An antibody Fv against ribosomal protein bS6

The target is small ribosomal subunit protein bS6 from Planctomycetota: MTTTEIRNGKYEAMFLFPQAASADLTAAIDHIKECLSKGDATLCSLVKWDERRLAYDVKGNKRGVYFLTRFTADTRKVKEIERDCRLSEKMLRALIVRNDELTDEQMSNVEAAQRTADEVKLREDAPATSEE

The starting Fv, with heavy (H:) and light (L:) chains each numbered sequentially, is: VH: QVQLTESGPGLVAPSQSLSITCTVSGFSLTSSTVHWVRQPPGKGLEWLVVIWSSGRTYYNSALKSRLSISKDNSKSQVFLKMNSLQTDDTAMYYCARSSAMDYWGQGTTLTVSS VL: DIELTQSPATLSVTPGDSVSLSCRASQSVYMNLHWYQQKSHESPRLLIKYADLLASGIPSRFSGSGSGTDFTLSINSVETEDFGMYFCQQNPANIGTFGGGTKLEIK

Backbone model:
């Protein structure tokens, strides 16, 4: 068995939007799904953080809205997802980390990830934990 | 204000092809997904195809060989084509916006009859 | 392909009753389940998105619950305008399907 043959991987992701997105949160969720479609992704769970003052300006924004998510995707296409997020005019930032150790229950319930993200909120640029 | 409007030929003979257009306003096809869904008279909804904002397309597997979808972002139009029409393709055809289908057109009726 | 099974096929109620409509998926669709209402001679109308998020302009008597394979649409105190067809729809990835529908009719 080789470690490279998993077609669908498990991912945790943070997506950052401008504060204006709080006026229509479901439009932001739809945009997340648009970006994820590049990887045949299935969005498994999502939670919205409250608006937060950013540690530094991001694309001219001083405040933002965070979505913490878990999704599965074709591991060969995740770079396309990341590129689409980077080029997005609606989204400010995306941090996507592979974590195949998540259980199916954890994939469906990102509230545990919410607590973990709160504890490490200054890790917006943290490296991927399970890169292959 | 978000609107979608379907237009098509109404009546088509068997074995011919369908071409219907969804014209949208109030949003951009570069930022939203569009679906086609049909409903035979007195029956349920059948999803046909999606075109994502990126241009990627995905088809109902049972109909894939007969369907194609395309769009013109600058004209705000999405085009559905279906080949080899049969009488059981008679239905109302709708287009709908976004992955959750939050806005629908009024639909256009297609009747396939000799 | 993922199949959606809606039950019951028909539900006859008196205005003021509270009801629950079921949608079951053949495999997990996670949160990617949406509910639509269709009245006679009208286009479908989105009620609930992503299992439990109320769509804009929809009365609060409508609510959704569930995840994975078992989903419920609830209507608290049915009004006369609520009679019609109800469909669930899933799209966890790039391909979607609809359930067969539940008819809500006056008793």
């Amino acid at each position: 068995m080789t470690t490279t043959e998993i077609r669908n991987g498990k991912y945790e992701a943070m997506f950052l939007f401008p504060q204006a997105a709080s006026a229509d949160l479901t439009a932001a969720i739809d945009h997340i799904k648009e970006c994820l479609s590049k990887g045949d992704a299935t969005l498994c769970s999502l939670v919205k953080w409250d608006e937060r003052r950013l540690a530094y300006d991001v694309k001219g924004n001083k405040r933002g809205v965070y979505f913490l998510t878990r999704f599965t995707a074709d591991t060969r296409k995740v770079k396309e997802i990341e590129r689409d997020c980077r080029l997005s005019e609606k989204m400010l930032r995306a941090l996507i980390v592979r974590n195949d150790e998540l259980t199916d229950e954890q994939m469906s319930n990102v509230e545990a990830a919410q607590r973990t993200a709160d504890e490490v909120k200054l890790r917006e640029d943290a490296p991927a934990t399970s890169e292959e | 204000q978000v609107q979608l409007t379907e237009s098509g030929p109404g009546l088509v003979a068997p074995s011919q092809s369908l071409s219907i257009t969804c014209t949208v306003s109030g949003f951009s096809l570069t930022s939203s997904t569009v679906h086609w869904v049909r409903q035979p008279p007195g029956k349920g909804l059948e999803w046909l195809v999606v075109i994502w904002s990126s241009g990627r397309t995905y088809y109902n597997s049972a109909l894939k060989s007969r369907l194609s979808i395309s769009k013109d972002n600058s004209k705000s139009q999405v085009f559905l084509k279906m080949n080899s029409l049969q009488t059981d393709d008679t239905a109302m055809y709708y287009c709908a916006r976004s992955s959750a289908m939050d806005y629908w057109g009024q639909g256009t009726t297609l009747t396939v009859s000799s | 392909d993922i199949e959606l099974t809606q039950s019951p096929a028909t539900l006859s109620v008196t205005p003021g009753d509270s009801v629950s409509l079921s949608c079951r998926a053949s495999q997990s669709v996670y949160m990617n389940l949406h509910w639509y209402q269709q009245k006679s001679h009208e286009s479908p109308r989105l009620l609930i998105k992503y299992a439990d998020l109320l769509a804009s302009g929809i009365p609060s008597r409508f609510s959704g619950s569930g995840s994975g394979t078992d989903f419920t649409l609830s209507i608290n105190s049915v009004e006369t305008e609520d009679f019609g067809m109800y469909f669930c729809q899933q799209n966890p990835a790039n391909i979607g399907t609809f359930g067969g529908g539940t008819k809500l009719e006056i008793k």

All structures and effects on binding are computed estimates, untested by experiment.

The first mutant is L:p.Asn32Thr/L:p.Tyr50Phe. L:Asn32 hydrogen-bonds to target Lys33 and the Leu43 backbone, while L:Tyr50 lies against target Ile29 and Lys33 and hydrogen-bonds to Asp30. The prediction flags a large loss of affinity, with no reliable pose. Removing the amide and the phenolic hydroxyl probably costs hydrogen bonds, though the two effects cannot be separated.

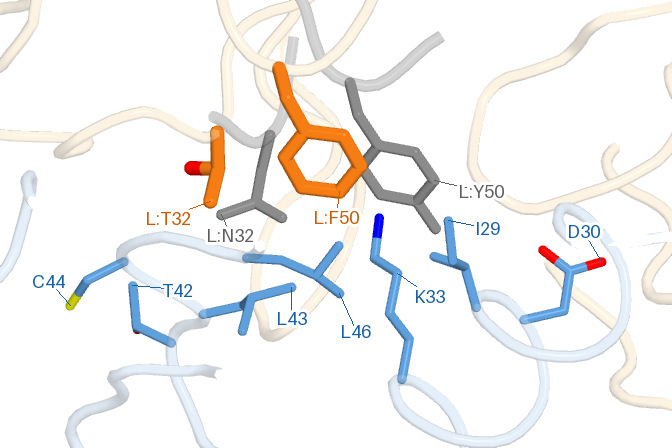
L:p.Asn32Thr/L:p.Tyr50Phe near target Asp30, Lys33 and Leu43, with old side chains gray, new ones orange and target residues blue. Throughout, dashed lines are the polar contacts of just the one model drawn; the discussion ignores those that don't recur across predictions.

In L:p.Pro92Tyr/L:p.Ala93Trp, both in CDR-L3, the proline's backbone hydrogen-bonds to target Thr42 and the alanine grazes Asp40, Ala41 and Thr42. Once these mutations are introduced, the modelled interaction weakens sharply. No convincing complex forms, perhaps because two aromatics crowd a loop that approaches the target with its backbone.

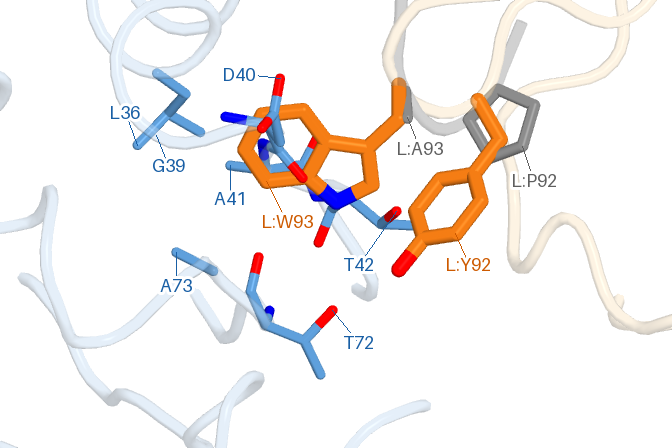
L:p.Pro92Tyr/L:p.Ala93Trp beside target Asp40, Ala41 and Thr42.

L:p.Met31Trp changes a CDR-L1 residue lying along the target strand from Leu43 to Leu46. From what the model says, it likely diminishes binding greatly. The pose becomes uncertain, suggesting that the indole is too bulky here.

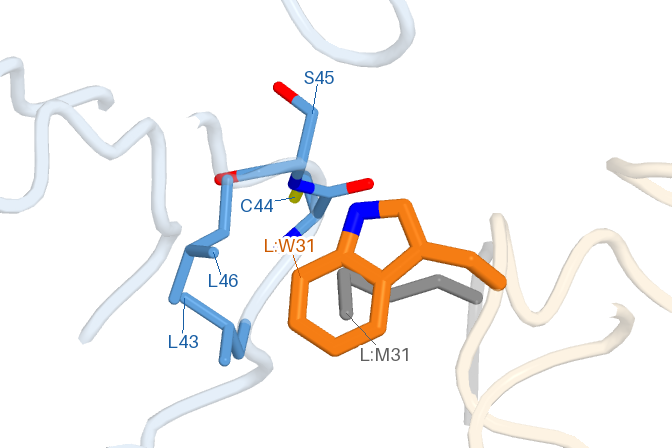
L:p.Met31Trp with target Leu43, Cys44, Ser45 and Leu46.

L:p.Pro92Ala alters the residue whose backbone bonds to target Thr42. Carrying it, the binder is predicted to improve on the starting design, and it becomes the best design so far. The backbone bond survives, H:Trp52 gains packing against target Lys33, and H:Arg56 forms a salt bridge with Glu80. Releasing proline's constraint without adding bulk may let the Fv settle more closely.

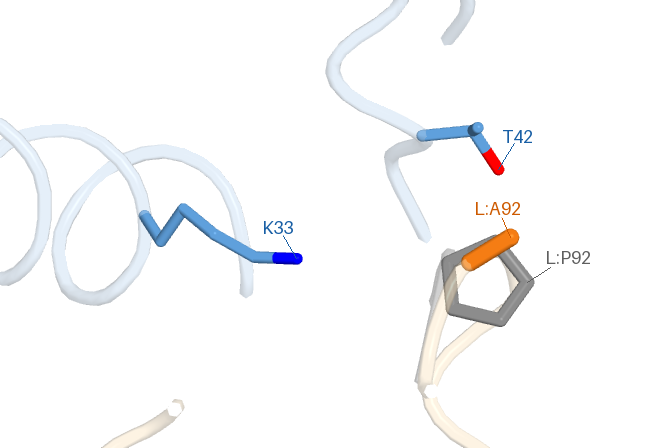
L:p.Pro92Ala with target Lys33 and Thr42.

On that background, H:p.Ser98Arg replaces a CDR-H3 serine that only brushes target Asp30. This mutant is expected to be about as able to bind, and is not kept. The arginine lies against target Lys38 and Asp40 in a different pose, so it seems to exchange one arrangement for another without profit.

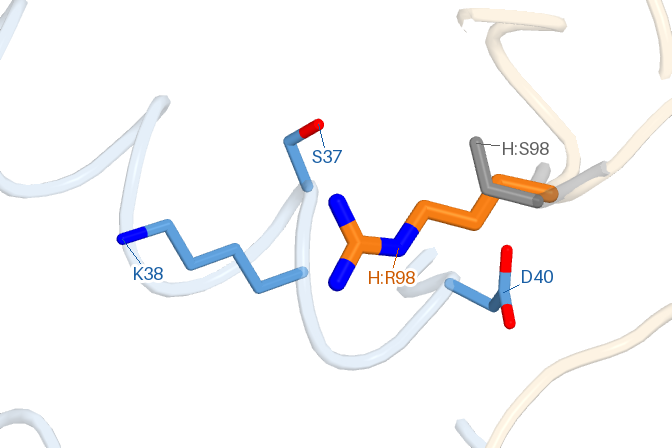
H:p.Ser98Arg with target Ser37, Lys38 and Asp40.

L:p.Tyr30Val removes a CDR-L1 ring resting on target Thr42 and Cys44. My reading of the prediction is that it weakens binding severely. No dependable pose emerges; a short, branched valine probably cannot cover the strand as the ring does.

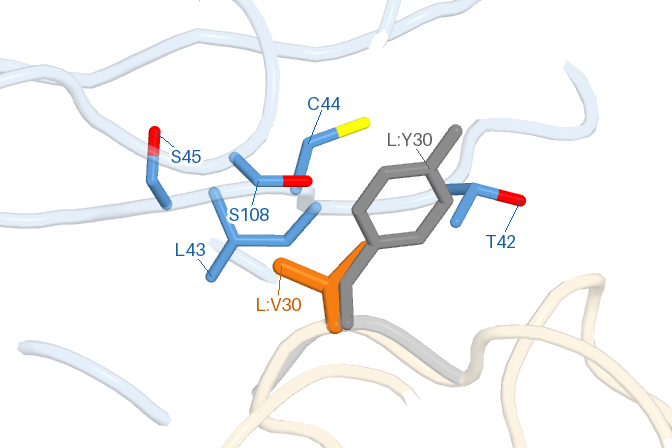
L:p.Tyr30Val near target Thr42, Cys44 and Ser108.

L:p.Tyr50Pro/L:p.Leu53Met changes CDR-L2, where the tyrosine engages target Ile29, Asp30 and Lys33 and the leucine just reaches Ile29. The model flags a probable affinity loss. Neither new residue holds a steady contact, and the pose shifts. H:Ser99 gains a hydrogen bond to target Asp30, but the L:Asn32 bond to Lys33, the L:Lys49 packing on Thr26 and the H:Arg56 bridge to Glu80 disappear. Losing the tyrosine is the likelier cause, although it is not isolated.

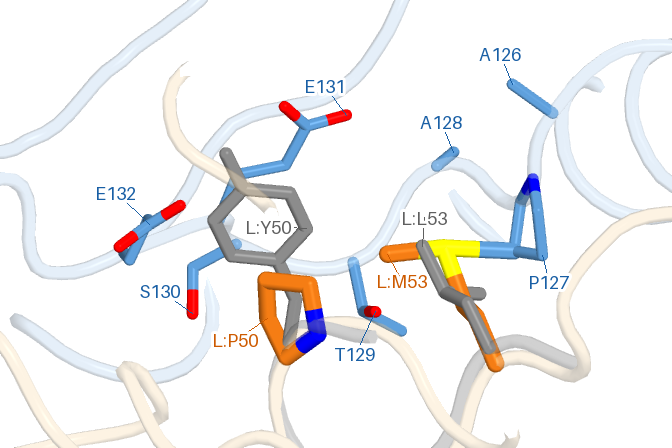
L:p.Tyr50Pro/L:p.Leu53Met with target residues Ala126 to Glu132.

L:p.Asn32Asp puts a charge on the residue linking target Lys33 and the Leu43 backbone. With it in place, the computed interaction weakens greatly, and the Fv has no trustworthy placement. Aspartate might suit the lysine, but it cannot donate a hydrogen bond to a backbone carbonyl. The position probably needs the amide, which the earlier threonine also lacks.

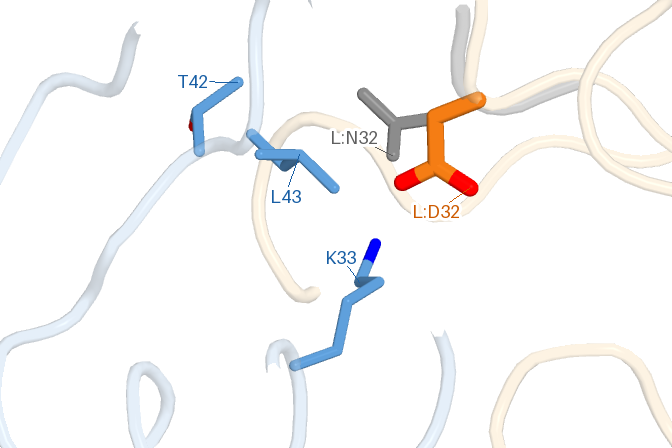
L:p.Asn32Asp with target Lys33, Thr42 and Leu43.

In H:p.Ser53Ala/L:p.Ala93Gly, the CDR-H2 serine bonds to target Glu34 through both backbone and side chain, and the alanine skims Thr42. According to the model, the pair likely enhances binding, making this the best design so far. H:Ala53 keeps the backbone bond, and H:Ser54 takes over from H:Thr33 in making backbone and side-chain bonds to Glu34. L:Gly93 lightly touches target Ala41 and Thr42. Meanwhile H:Trp52 leaves target Ser37, and H:Arg56 nears the like-charged Lys38. The gain could reflect the rearranged hydrogen bonds or a more pliable CDR-L3, so neither mutation can take the credit alone.

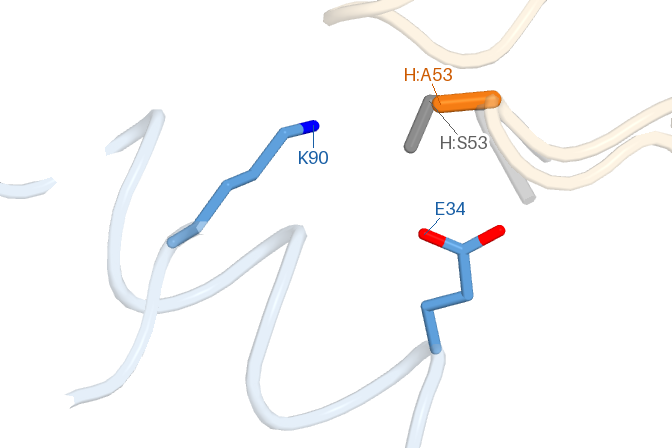
H:p.Ser53Ala with target Glu34 and Lys90.

L:p.Met31Phe is made on this new background, where the methionine touches target Leu43, Ser45 and Leu46. The binder carrying it has improved predicted binding and becomes the best design so far. The ring lies on target Leu43, Cys44 and Ser45, and other contacts return: H:Trp52 with Ser37, L:Lys49 with Thr26, and the L:Tyr50 hydrogen bond to Asp30. A single flat ring seems to fit this strand where tryptophan's double ring does not.

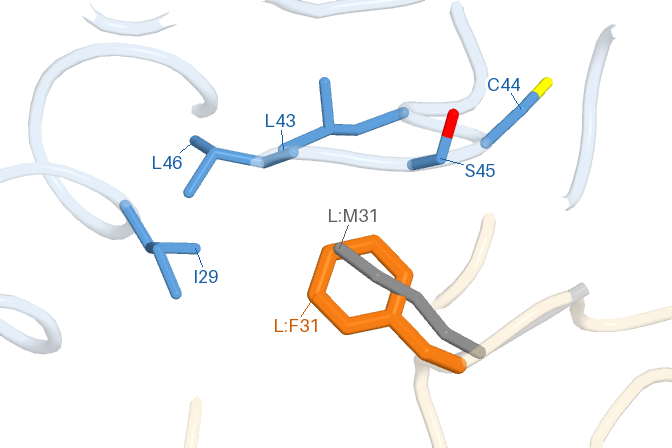
L:p.Met31Phe with target Leu43, Cys44, Ser45 and Leu46.

H:p.Trp52Tyr/L:p.Asn91Asp alters a tryptophan covering target Lys33, Glu34 and Ser37, and an asparagine whose backbone bonds to Lys33. The mutant is thought to bind about as well as the best design so far, which stays in place. H:Tyr52 covers only Glu34 and Ser37, while L:Asp91 keeps the backbone bond and adds a salt bridge to Lys33. H:Ser99 gains a backbone bond to target Asp30, but L:Tyr50 loses its hold on Asp30 and Lys33, and L:Lys49 its packing on Thr26. Gains and losses apparently cancel.

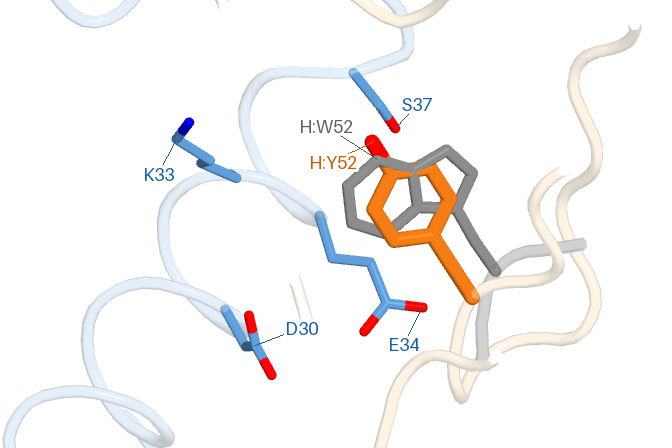
H:p.Trp52Tyr with target Asp30, Lys33, Glu34 and Ser37.

L:p.Asn91Asp alone changes that same CDR-L3 partner of target Lys33. My expectation from the model is that it weakens binding. The backbone bond persists and the salt bridge forms, so the contacts do not explain the loss. Stripping water from the carboxylate may cost more than the pairing repays.

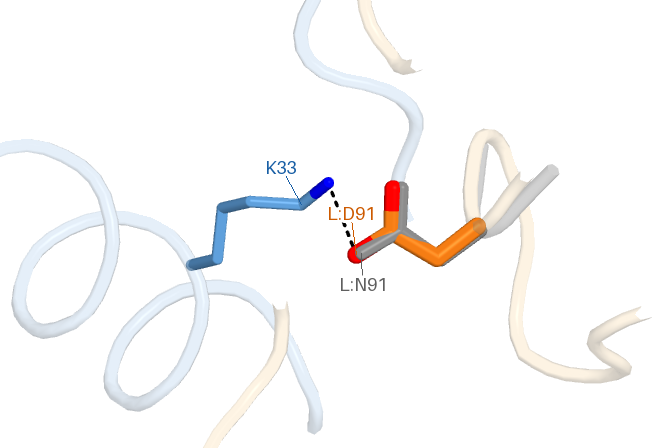
L:p.Asn91Asp with target Lys33.

H:p.Trp52Tyr alone swaps the ring over target Lys33, Glu34 and Ser37. The prediction indicates essentially no change in affinity, and the tryptophan stays. Tyrosine gives up Lys33 but retains Glu34 and Ser37, which may be the packing that matters. Why it appears to offset L:Asp91 in the double mutant is unclear.

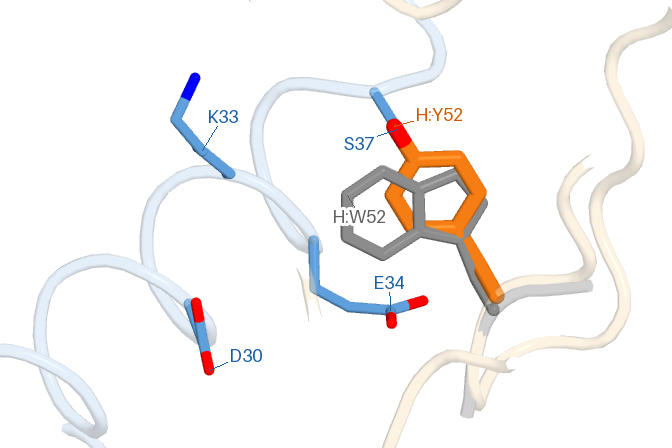
H:p.Trp52Tyr beside target Asp30, Lys33, Glu34 and Ser37.

H:p.Ser98Arg/L:p.Asn91Asp replaces the serine at the edge of target Asp30 and the asparagine backbone-bonded to Lys33. Once both are introduced, the predicted interaction weakens drastically, leaving no credible pose. The arginine earlier changed the pose on another background and the aspartate is unfavorable alone, so their disturbances may compound.

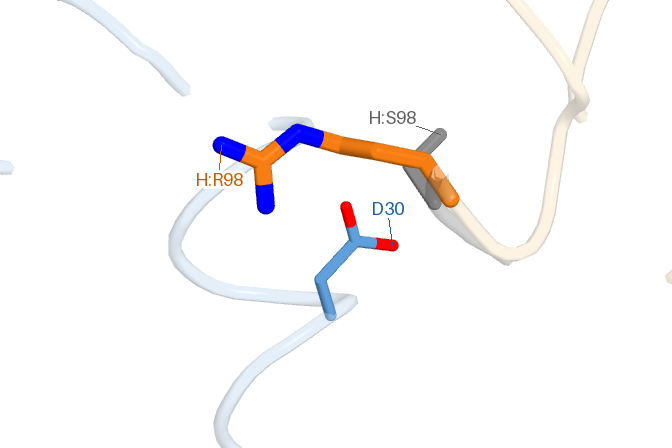
H:p.Ser98Arg with target Asp30.

The best design overall is H:p.Ser53Ala/L:p.Met31Phe/L:p.Pro92Ala/L:p.Ala93Gly, with a confidently modelled interface and predicted binding far better than at the start: VH: QVQLTESGPGLVAPSQSLSITCTVSGFSLTSSTVHWVRQPPGKGLEWLVVIWASGRTYYNSALKSRLSISKDNSKSQVFLKMNSLQTDDTAMYYCARSSAMDYWGQGTTLTVSS VL: DIELTQSPATLSVTPGDSVSLSCRASQSVYFNLHWYQQKSHESPRLLIKYADLLASGIPSRFSGSGSGTDFTLSINSVETEDFGMYFCQQNAGNIGTFGGGTKLEIK

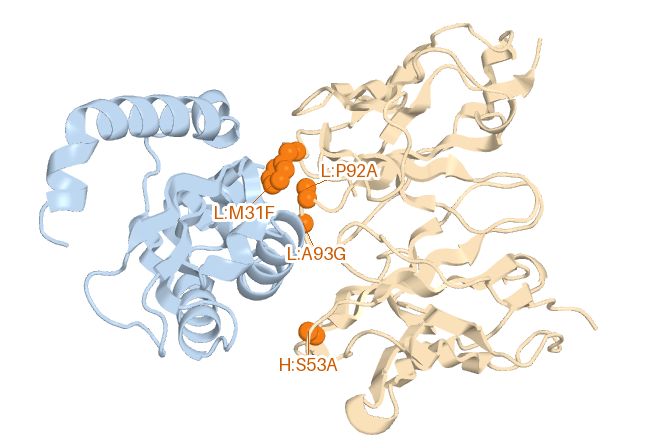
The final complex, with the target pale blue, the binder pale orange and side chains that differ from the start as orange spheres.

The predictions favor a binder that grips both the target helix bearing Asp30, Lys33 and Glu34 and the strand from Thr42 to Ser45. The strand suits single aromatic rings, L:Tyr30 and L:Phe31, and a small L:Ala92 bonding through its backbone. The neutral amide of L:Asn32 ties strand to helix. Along the helix, the models favor keeping L:Tyr50 for its ring and hydroxyl, an aromatic at H:52, and the CDR-H2 backbone and H:Ser54 hydroxyl as partners for target Glu34. Small residues at H:53 and L:93 are favored as a pair. The predictions argue against shrinking L:Tyr30 to valine, putting tryptophan at L:31, or loading L:92 and L:93 with aromatics. They also discourage aspartate at L:32 or L:91, however inviting target Lys33 looks as a salt-bridge partner.